# Editing a minibinder against a Kluyvera ascorbata chaperone

The target was a molecular chaperone from Kluyvera ascorbata.

Target sequence: MASVTLVGTRIIYNSASKEKTLQFSNQDNKPSLVQIWVDSKAKNSSPDKASAPFIITPPIFRIDAKKSQLVRIMFSGKEKLPADRESVFYFNFLQVPAVNDKDKDKNKLLLMVTNNLKLFYRPVNLQGDPNQMADNLLVSRTGNSLTIKNPMPFHANISSATIVSNNKIQNIKNIKMIAPFSSQDFPIQGTFKKSQVTLKVINDYGVEIKRTYDF

Starting binder: MSYNLGAYKDPDKAVAYIVEELKLKILKVEEEETPEGKLIAYEVEDEDGQPYDLLYFISKKDLN

Predicted complex (target, then binder):
Amino acid sequence: MASVTLVGTRIIYNSASKEKTLQFSNQDNKPSLVQIWVDSKAKNSSPDKASAPFIITPPIFRIDAKKSQLVRIMFSGKEKLPADRESVFYFNFLQVPAVNDKDKDKNKLLLMVTNNLKLFYRPVNLQGDPNQMADNLLVSRTGNSLTIKNPMPFHANISSATIVSNNKIQNIKNIKMIAPFSSQDFPIQGTFKKSQVTLKVINDYGVEIKRTYDF
Amino acid sequence: MSYNLGAYKDPDKAVAYIVEELKLKILKVEEEETPEGKLIAYEVEDEDGQPYDLLYFISKKDLN
């Protein structure tokens, strides 16, 4: 089990700020090594291939048993990002716990853990309240597809979507985060007259907000 | 079996960076072939003598 933790499940970087500070805490009785990197890609990220316009200080550290380490995130300014919408990046950290004599014969893969969090670059003066995303999503039907439209300048992070129609339940597979000012279509099975979809939308604090929509 | 460690083309360079930054000493290097590629383990020690295992994966595609 990973013993190095970060407060929060996502990082909001306000463009007006010169830096964002994070606190890592080691809950274990032994030290751990931590390596951090930020990437524009969600998948197949590694510190040697990662690219994003952020500087992490320190990017590699040892955190002693029961101690905390502050880490600073600074936007580098080397890349121009849209001023009218949020951009998404991925904050990764790898933790490597110290090995003791009792652990020498264990599977080494079980001792290393990589954590992945979303990092949102949020320009100032964006319209709307990102914590009211569920109230602003637009759900409609187009033929044999369900359309979810995000009219806000923030990302809509949807953790689940469940359709109820004609006493049948469909869970939408591979539901994805919907970028600002974007929409996604999902195929639906069968012929429907009355249907509802229930979405769980994750807010800035990592809380799932449940909302049911008619379509 | 897939590994959530990331795929590296040159684990030695990745390890050298960490070793320099944390003043680690490499004690032993072990390799293991897997169906998905090669797993490399660097046994390292910090300045206080505390050991760690740094694990790197080279995918089958990157081996050739």

Every structure and binding effect described here was computed rather than measured.

## The binder's N-terminal loop and third strand

Step 1 made the edit Lys9Gly in the binder's N-terminal loop, where lysine only grazed target Asp48 and Lys49. Predicted affinity decreased sharply, and the starting design remained the parent sequence. The variant could not be placed reliably on the target. Such faint contacts hardly explained the loss, though glycine may have made the loop too flexible.

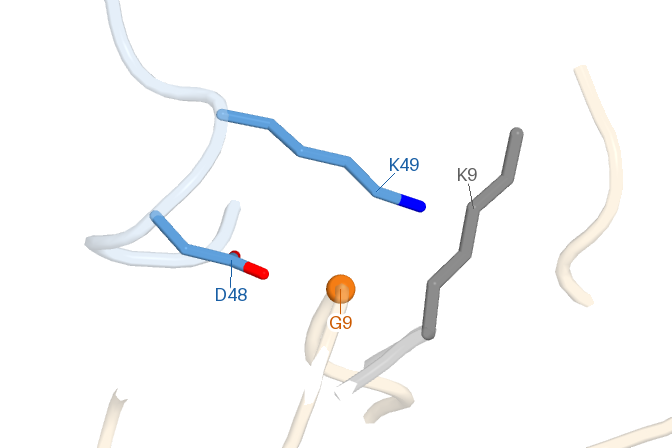
Lys9Gly overlaid on the earlier pose near target Asp48 and Lys49, with the old residue in gray, the new in orange and the target's residues in blue. In every panel, a dashed line is a polar contact in that particular model; the description keeps to bonds found in a majority of the models.

In step 2, Leu55Tyr replaced a third-strand leucine that rested against target Lys108, Leu109 and Met112. The edit was computed to be unfavorable and was dropped. No dependable binding mode emerged, perhaps because the aromatic ring was too bulky for the space that leucine filled.

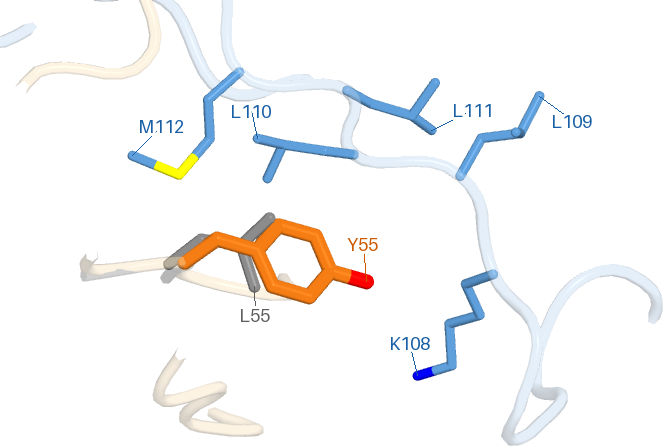
Leu55Tyr beside target residues Lys108 through Met112.

Step 3, Leu22Ala/Leu39Asp/Leu55Tyr, combined that edit with two others. Leu22, in the binder's helix, touched target Leu33, Ile60 and Phe61, while Leu39, in its second strand, met target Leu109. The variant came out far behind in the prediction and was discarded. Its placement was uncertain. Shrinking one leucine and putting a charge in place of another probably removed useful hydrophobic surface.

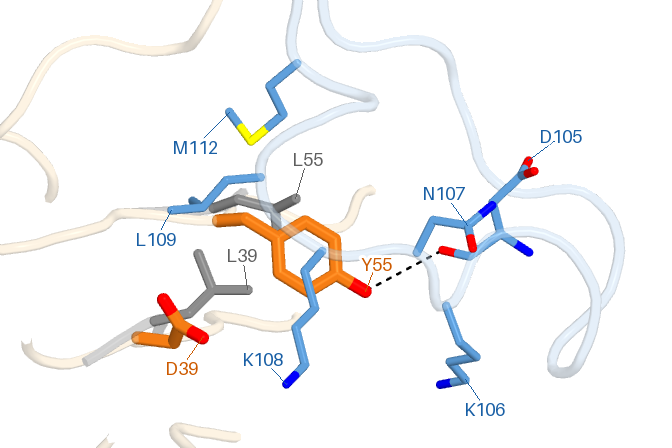
Leu55Tyr and Leu39Asp near target Lys108, Leu109 and Met112.

Pro51Ile, in step 4, changed a third-strand proline that lay against target Val99 and shared a backbone hydrogen bond with it. Computed binding went up, and Ile51 entered the parent sequence. The hydrogen bond persisted, but the packing on Val99 lapsed, as did binder Leu39's contact with target Leu109 and binder Glu43's salt bridge to target Lys108. The contacts therefore did not explain the gain. Isoleucine suits a β-strand much better than proline does and may have steadied this one.

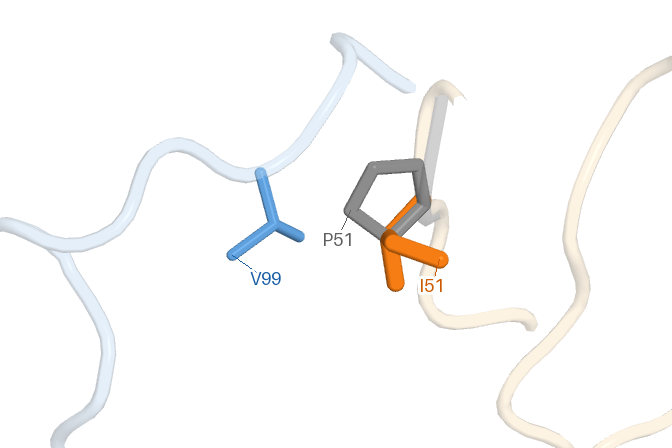
Pro51Ile next to target Val99.

Step 5 tried Asp46Glu/Leu55Tyr, lengthening a second-strand aspartate that formed a salt bridge with target Arg62 and again replacing the leucine beside target Leu109 and Met112. Predicted affinity decreased greatly, and neither edit was kept. The complex was too uncertain to interpret. Leu55Tyr had already been unfavorable alone, so the cost of the longer acid remained unclear.

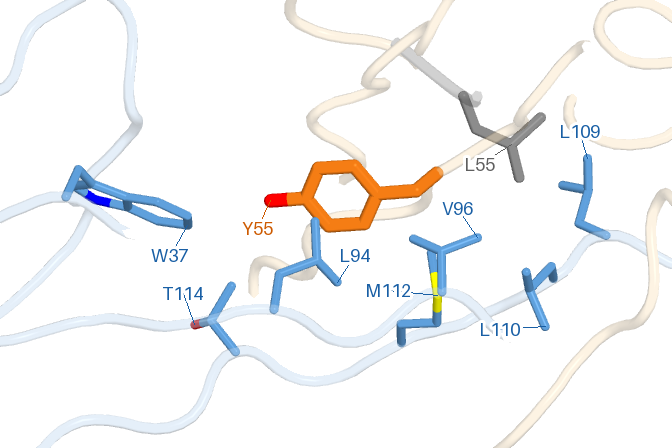
Leu55Tyr with target Trp37, Leu94, Val96, Leu109 and Met112.

Step 6 introduced Tyr3Trp/Asp53His/Leu54Arg. The binder's loop residue Tyr3 lay against target Leu109, Leu110, Met112 and Val113 and hydrogen-bonded to the Leu110 backbone. In the third strand, Asp53 formed a salt bridge with target Lys108, and Leu54 touched target Val96. The set was computed to be strongly unfavorable and was dropped. No trustworthy pose resulted. Losing the charge pair or bringing arginine to a nonpolar patch could have contributed.

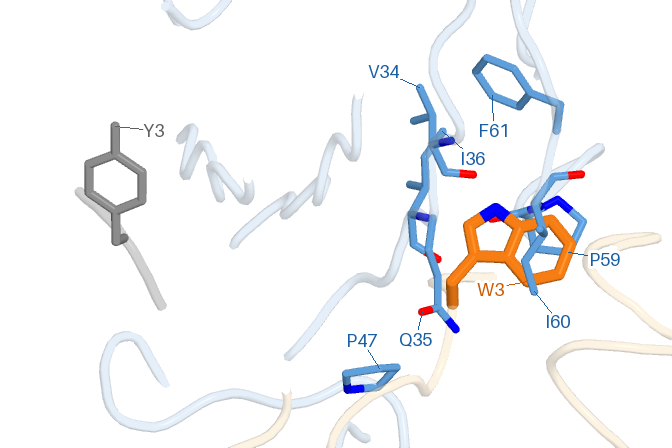
Tyr3Trp overlaid on the earlier pose, with target Gln35, Pro47, Ile60 and Phe61.

## The helix and the loop before it

In step 7, Leu22Pro altered the helix residue that nestled against target Leu33, Ile60 and Phe61. Computed binding went down steeply, so leucine stayed. The variant had no convincing placement. Proline lacks the amide hydrogen that a helix relies on, and it probably distorted the backbone while also giving up hydrophobic contact.

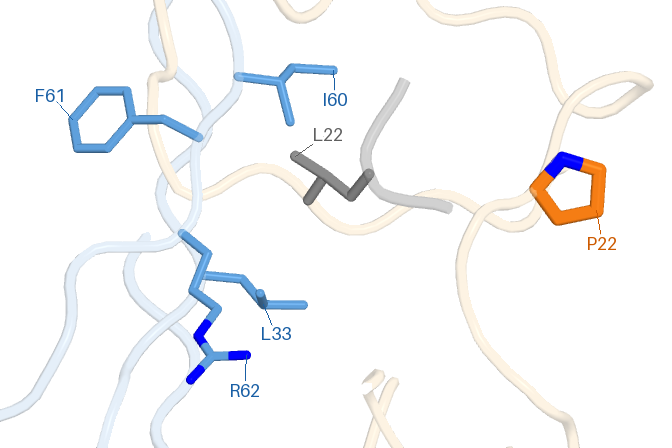
Leu22Pro overlaid on the earlier pose beside target Leu33, Ile60, Phe61 and Arg62.

Step 8, Gly6Val, added a side chain where the binder's loop skimmed target Ser45 and Ser46. It came out ahead in the prediction and was carried forward. Val6 settled against target Ser46 and binder Ile51 against target Val99, although binder Ala7 lost its hydrogen bond to target Lys49 and binder Tyr8 left Ser46. Valine plausibly supplied contact surface and restrained the loop.

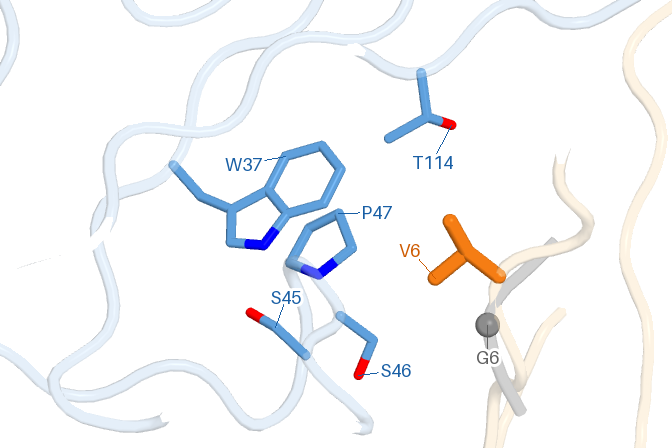
Gly6Val near target Trp37, Ser45, Ser46 and Pro47.

## The third strand and the N-terminus

Step 9 made Tyr3Pro/Gln50Tyr. By then binder Tyr3 touched target Leu111, and third-strand Gln50 touched target Pro31. Predicted affinity increased, and both edits joined the parent sequence. Pro3 only brushed the target, whereas Tyr50 reached target Ala98 as well as Pro31. Binder Leu55 regained contact with target Lys108 and Leu109, while binder Ile51 lost its packing on target Val99. The ring's broader nonpolar surface was a plausible cause, but this step did not separate the edits.

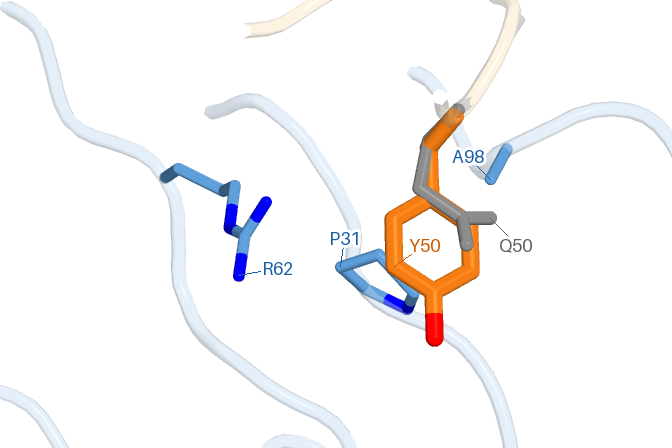
Gln50Tyr among target Pro31, Arg62 and Ala98.

Met1Ser/Leu55Lys, in step 10, changed the binder's first residue, which had no lasting contact, and the leucine against target Lys108, Leu109 and Met112. The pair was computed to be unfavorable and was set aside. Lys55 made only glancing contacts, binder Asp53 lost its salt bridge to target Lys108, and binder Val6 parted from target Trp37. A positive charge probably fitted poorly on a greasy patch beside a target lysine.

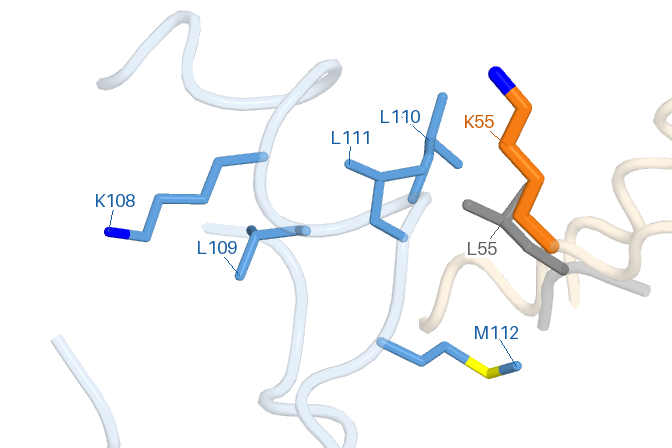
Leu55Lys alongside target residues Lys108 through Met112.

Step 11 applied Tyr50Gln/Ile51Leu/Asp53Ala to the third strand. Tyr50 had covered target Pro31 and Ala98, Ile51 had bonded to the backbone of target Val99, and Asp53 had paired with target Lys108. Computed binding went down, leaving the parent sequence unchanged. Gln50 and Leu51 kept those contacts, but Ala53 could not. Binder Glu30 paired with Lys108 instead and binder Glu21 met target Ile60, apparently without making up for the altered strand.

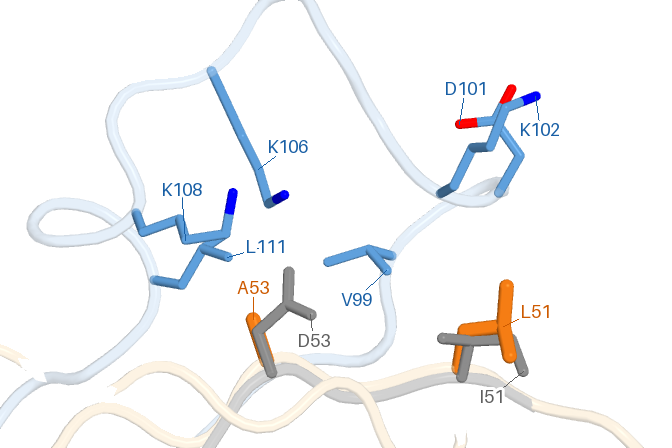
Asp53Ala and Ile51Leu with target Val99, Lys108 and Leu111.

In step 12, Pro3Tyr/Tyr50Gln/Asp53Glu undid step 9, replacing the proline that grazed target Leu109 and Met112 and the ring over target Pro31 and Ala98. It also lengthened the acid paired with target Lys108. This variant came out behind in the prediction and was not retained. Tyr3 found no stable partner, Gln50 lost Ala98, and Glu53 lay against target Val99 and Leu111 without the salt bridge. Either loss could have mattered.

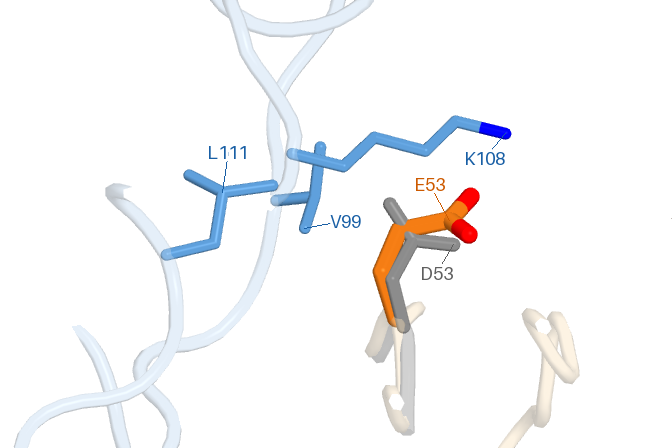
Asp53Glu near target Val99, Lys108 and Leu111.

Step 13 brought Ala7Pro/Asp53Tyr/Leu54Ile. Loop residue Ala7 had a backbone hydrogen bond to target Ser46, Asp53 paired with target Lys108, and Leu54 touched target Val96. The combination was computed to be favorable and became the parent sequence. Pro7's backbone bonded to target Lys49, Tyr53 lay against target Val99 and Lys108, and Ile54 only skimmed target Leu33 and Met112. Binder Val6 moved to target Asn44, while binder Tyr8 and Ile51 regained packing on target Ser46 and Val99, respectively. Aromatic packing and a stiffer loop may together have outweighed the lost salt bridge.

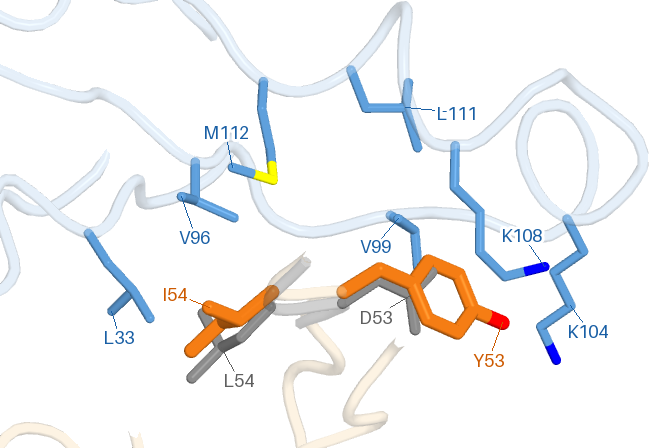
Asp53Tyr and Leu54Ile with target Leu33, Val96, Val99, Lys108 and Met112.

## Around target Lys108 and Leu109

Step 14 tried Pro3Tyr/Leu5Val/Glu21Gln. Loop residue Leu5 touched target Leu109, whereas Pro3 and the helix's Glu21 had no persistent partner. Predicted affinity decreased, and the edits were dropped. Val5 scarcely reached Leu109, the binder shifted, and its Val6 and Tyr8 left target Asn44 and Ser46. Valine may have been too short to anchor the loop.

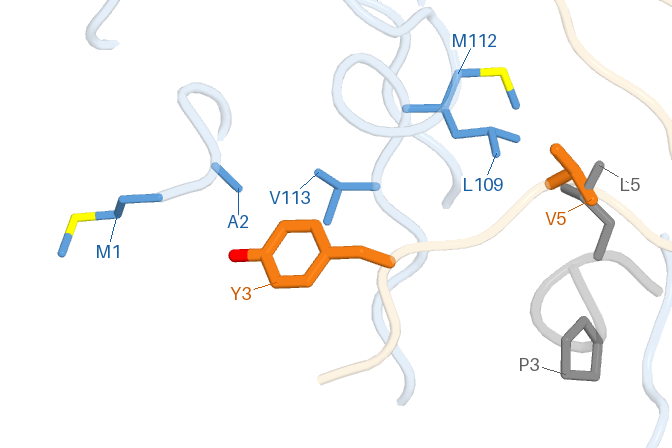
Leu5Val and Pro3Tyr with target Leu109, Met112 and Val113.

Asp10Asn/Tyr53Phe/Leu55Lys followed in step 15. Loop residue Asp10 made no regular contact, Tyr53 touched target Val99 and Lys108, and Leu55 met target Lys108, Leu109 and Met112. The parent sequence stayed, because computed binding went down. Phe53 retained only Val99, and Lys55 traded leucine's packing for a hydrogen bond to the target Lys108 backbone. As in step 10, lost hydrophobic contact was a likely contributor.

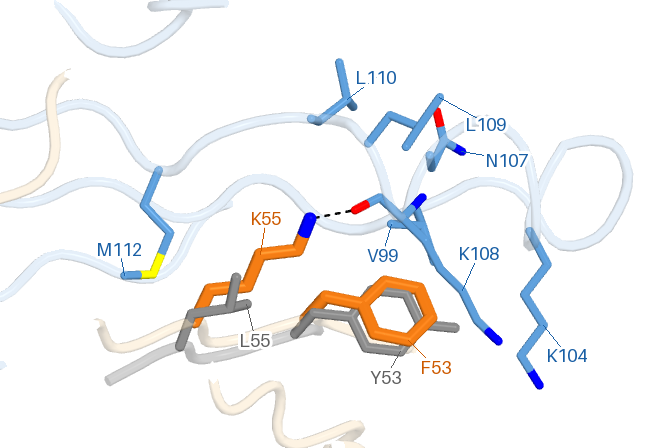
Tyr53Phe and Leu55Lys beside target Val99, Lys108, Leu109 and Met112.

Step 16 tested Pro3Tyr alone, where proline had no lasting hold on the target. Predicted affinity was essentially unchanged, and Pro3 remained. Tyr3 touched target Leu110, while binder Ile51 lost its packing on target Val99. This tolerance suggested that Tyr50 had driven the gain in step 9, although the surrounding sequence had since changed.

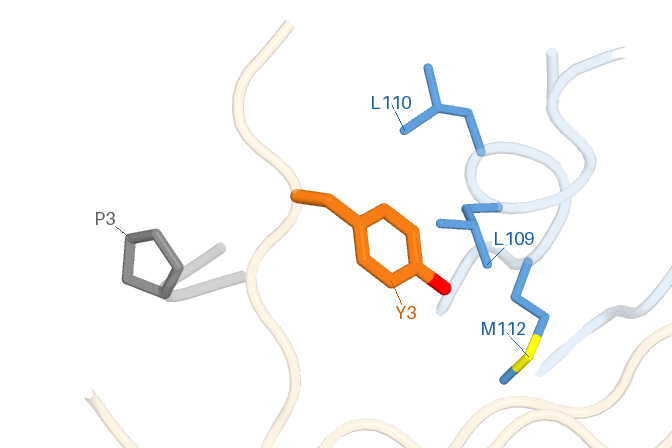
Pro3Tyr near target Leu109, Leu110 and Met112, with the old binder overlaid on the new pose.

## The strand pairing and the periphery

Step 17 made Glu30Asp/Tyr50Gln/Ile51Leu. First-strand Glu30 grazed target Lys108, Tyr50 covered target Pro31 and Ala98, and Ile51 both packed against and bonded to target Val99. The variant came out behind in the prediction and was discarded. Asp30 had no stable contact, Gln50 kept its neighbors, and Leu51 preserved only the hydrogen bond, though binder Ile18 gained target Ile60. Thinner packing along the third strand may have been responsible.

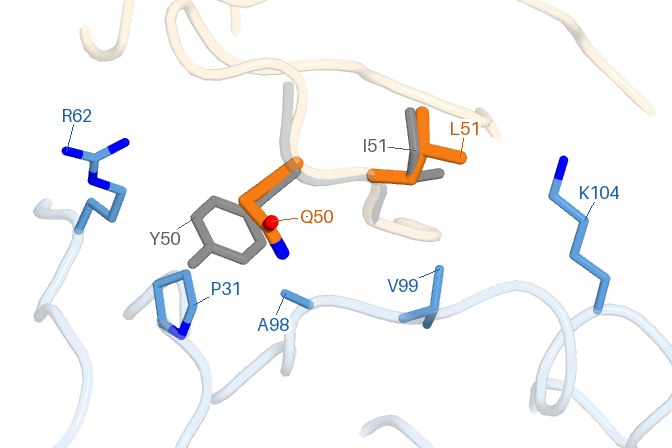
Ile51Leu and Tyr50Gln with target Pro31, Ala98 and Val99.

In step 18, Met1Ser/Ala14Ser/Ser59Glu changed residues in the binder's loop, helix and third strand, none of which consistently touched the target. Computed binding stayed about level, and the parent sequence was kept. The new residues made no lasting contacts either, which probably explained their small effect.

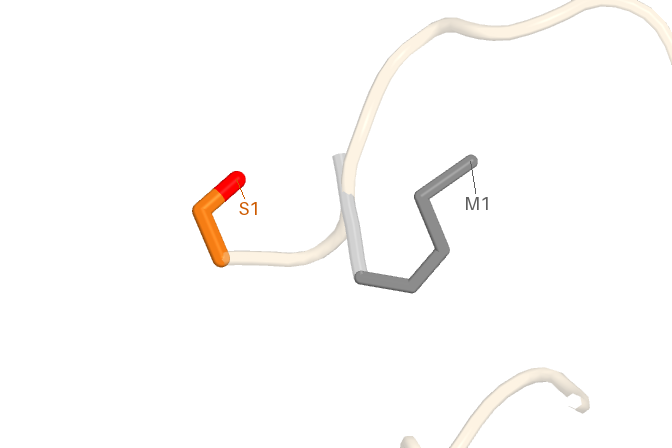
Met1Ser, with the old binder overlaid on the new pose and no target residue near enough to draw.

## What the target wants from a binder

The best design arose in step 13 and came out far ahead of the start in the prediction, with a confidently modelled interface. It carried Tyr3Pro/Gly6Val/Ala7Pro/Gln50Tyr/Pro51Ile/Asp53Tyr/Leu54Ile.

Final binder: MSPNLVPYKDPDKAVAYIVEELKLKILKVEEEETPEGKLIAYEVEDEDGYIYYILYFISKKDLN

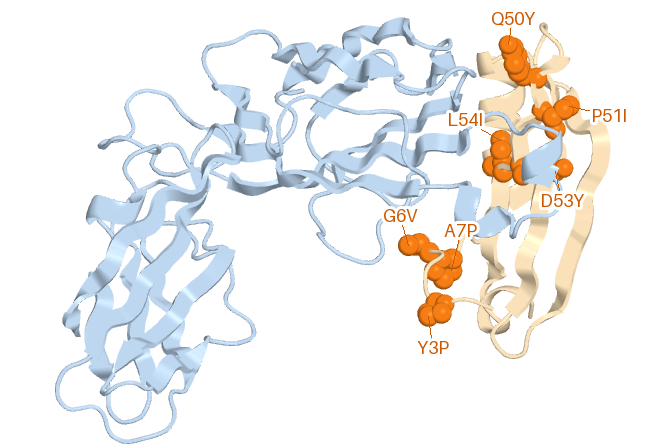
The final complex, with the target in pale blue, the binder in pale orange and side chains changed from the start as orange spheres.

The predictions favored a largely aromatic and aliphatic third strand. Strand-forming Ile51 paired with the backbone of target Val99, Tyr50 and Tyr52 covered the surface around target Pro31 and Ala98, Tyr53 spanned target Val99 and Lys108, and Leu55 met target Leu109 and Met112. Tyr50 and Tyr53 arrived with other edits, so their individual value remained an inference.

In the binder's helix, the predictions favored leucine at position 22 against target Leu33, Ile60 and Phe61. In its loop, they favored valine over glycine at position 6 and, less certainly, Leu5 and Pro7. Binder Asp46 and Asp48 supplied negative charge to target Arg62, while binder Tyr8, Tyr17 and Ile18 lay against target Pro47, Ile60 and Gln35, respectively; none of these was tested alone.

The binder edits to avoid, by prediction, were glycine at position 9, proline at 22, and tyrosine or probably lysine at 55. The edits tested at positions 1, 3, 14 and 59 in steps 16 and 18 made little computed difference.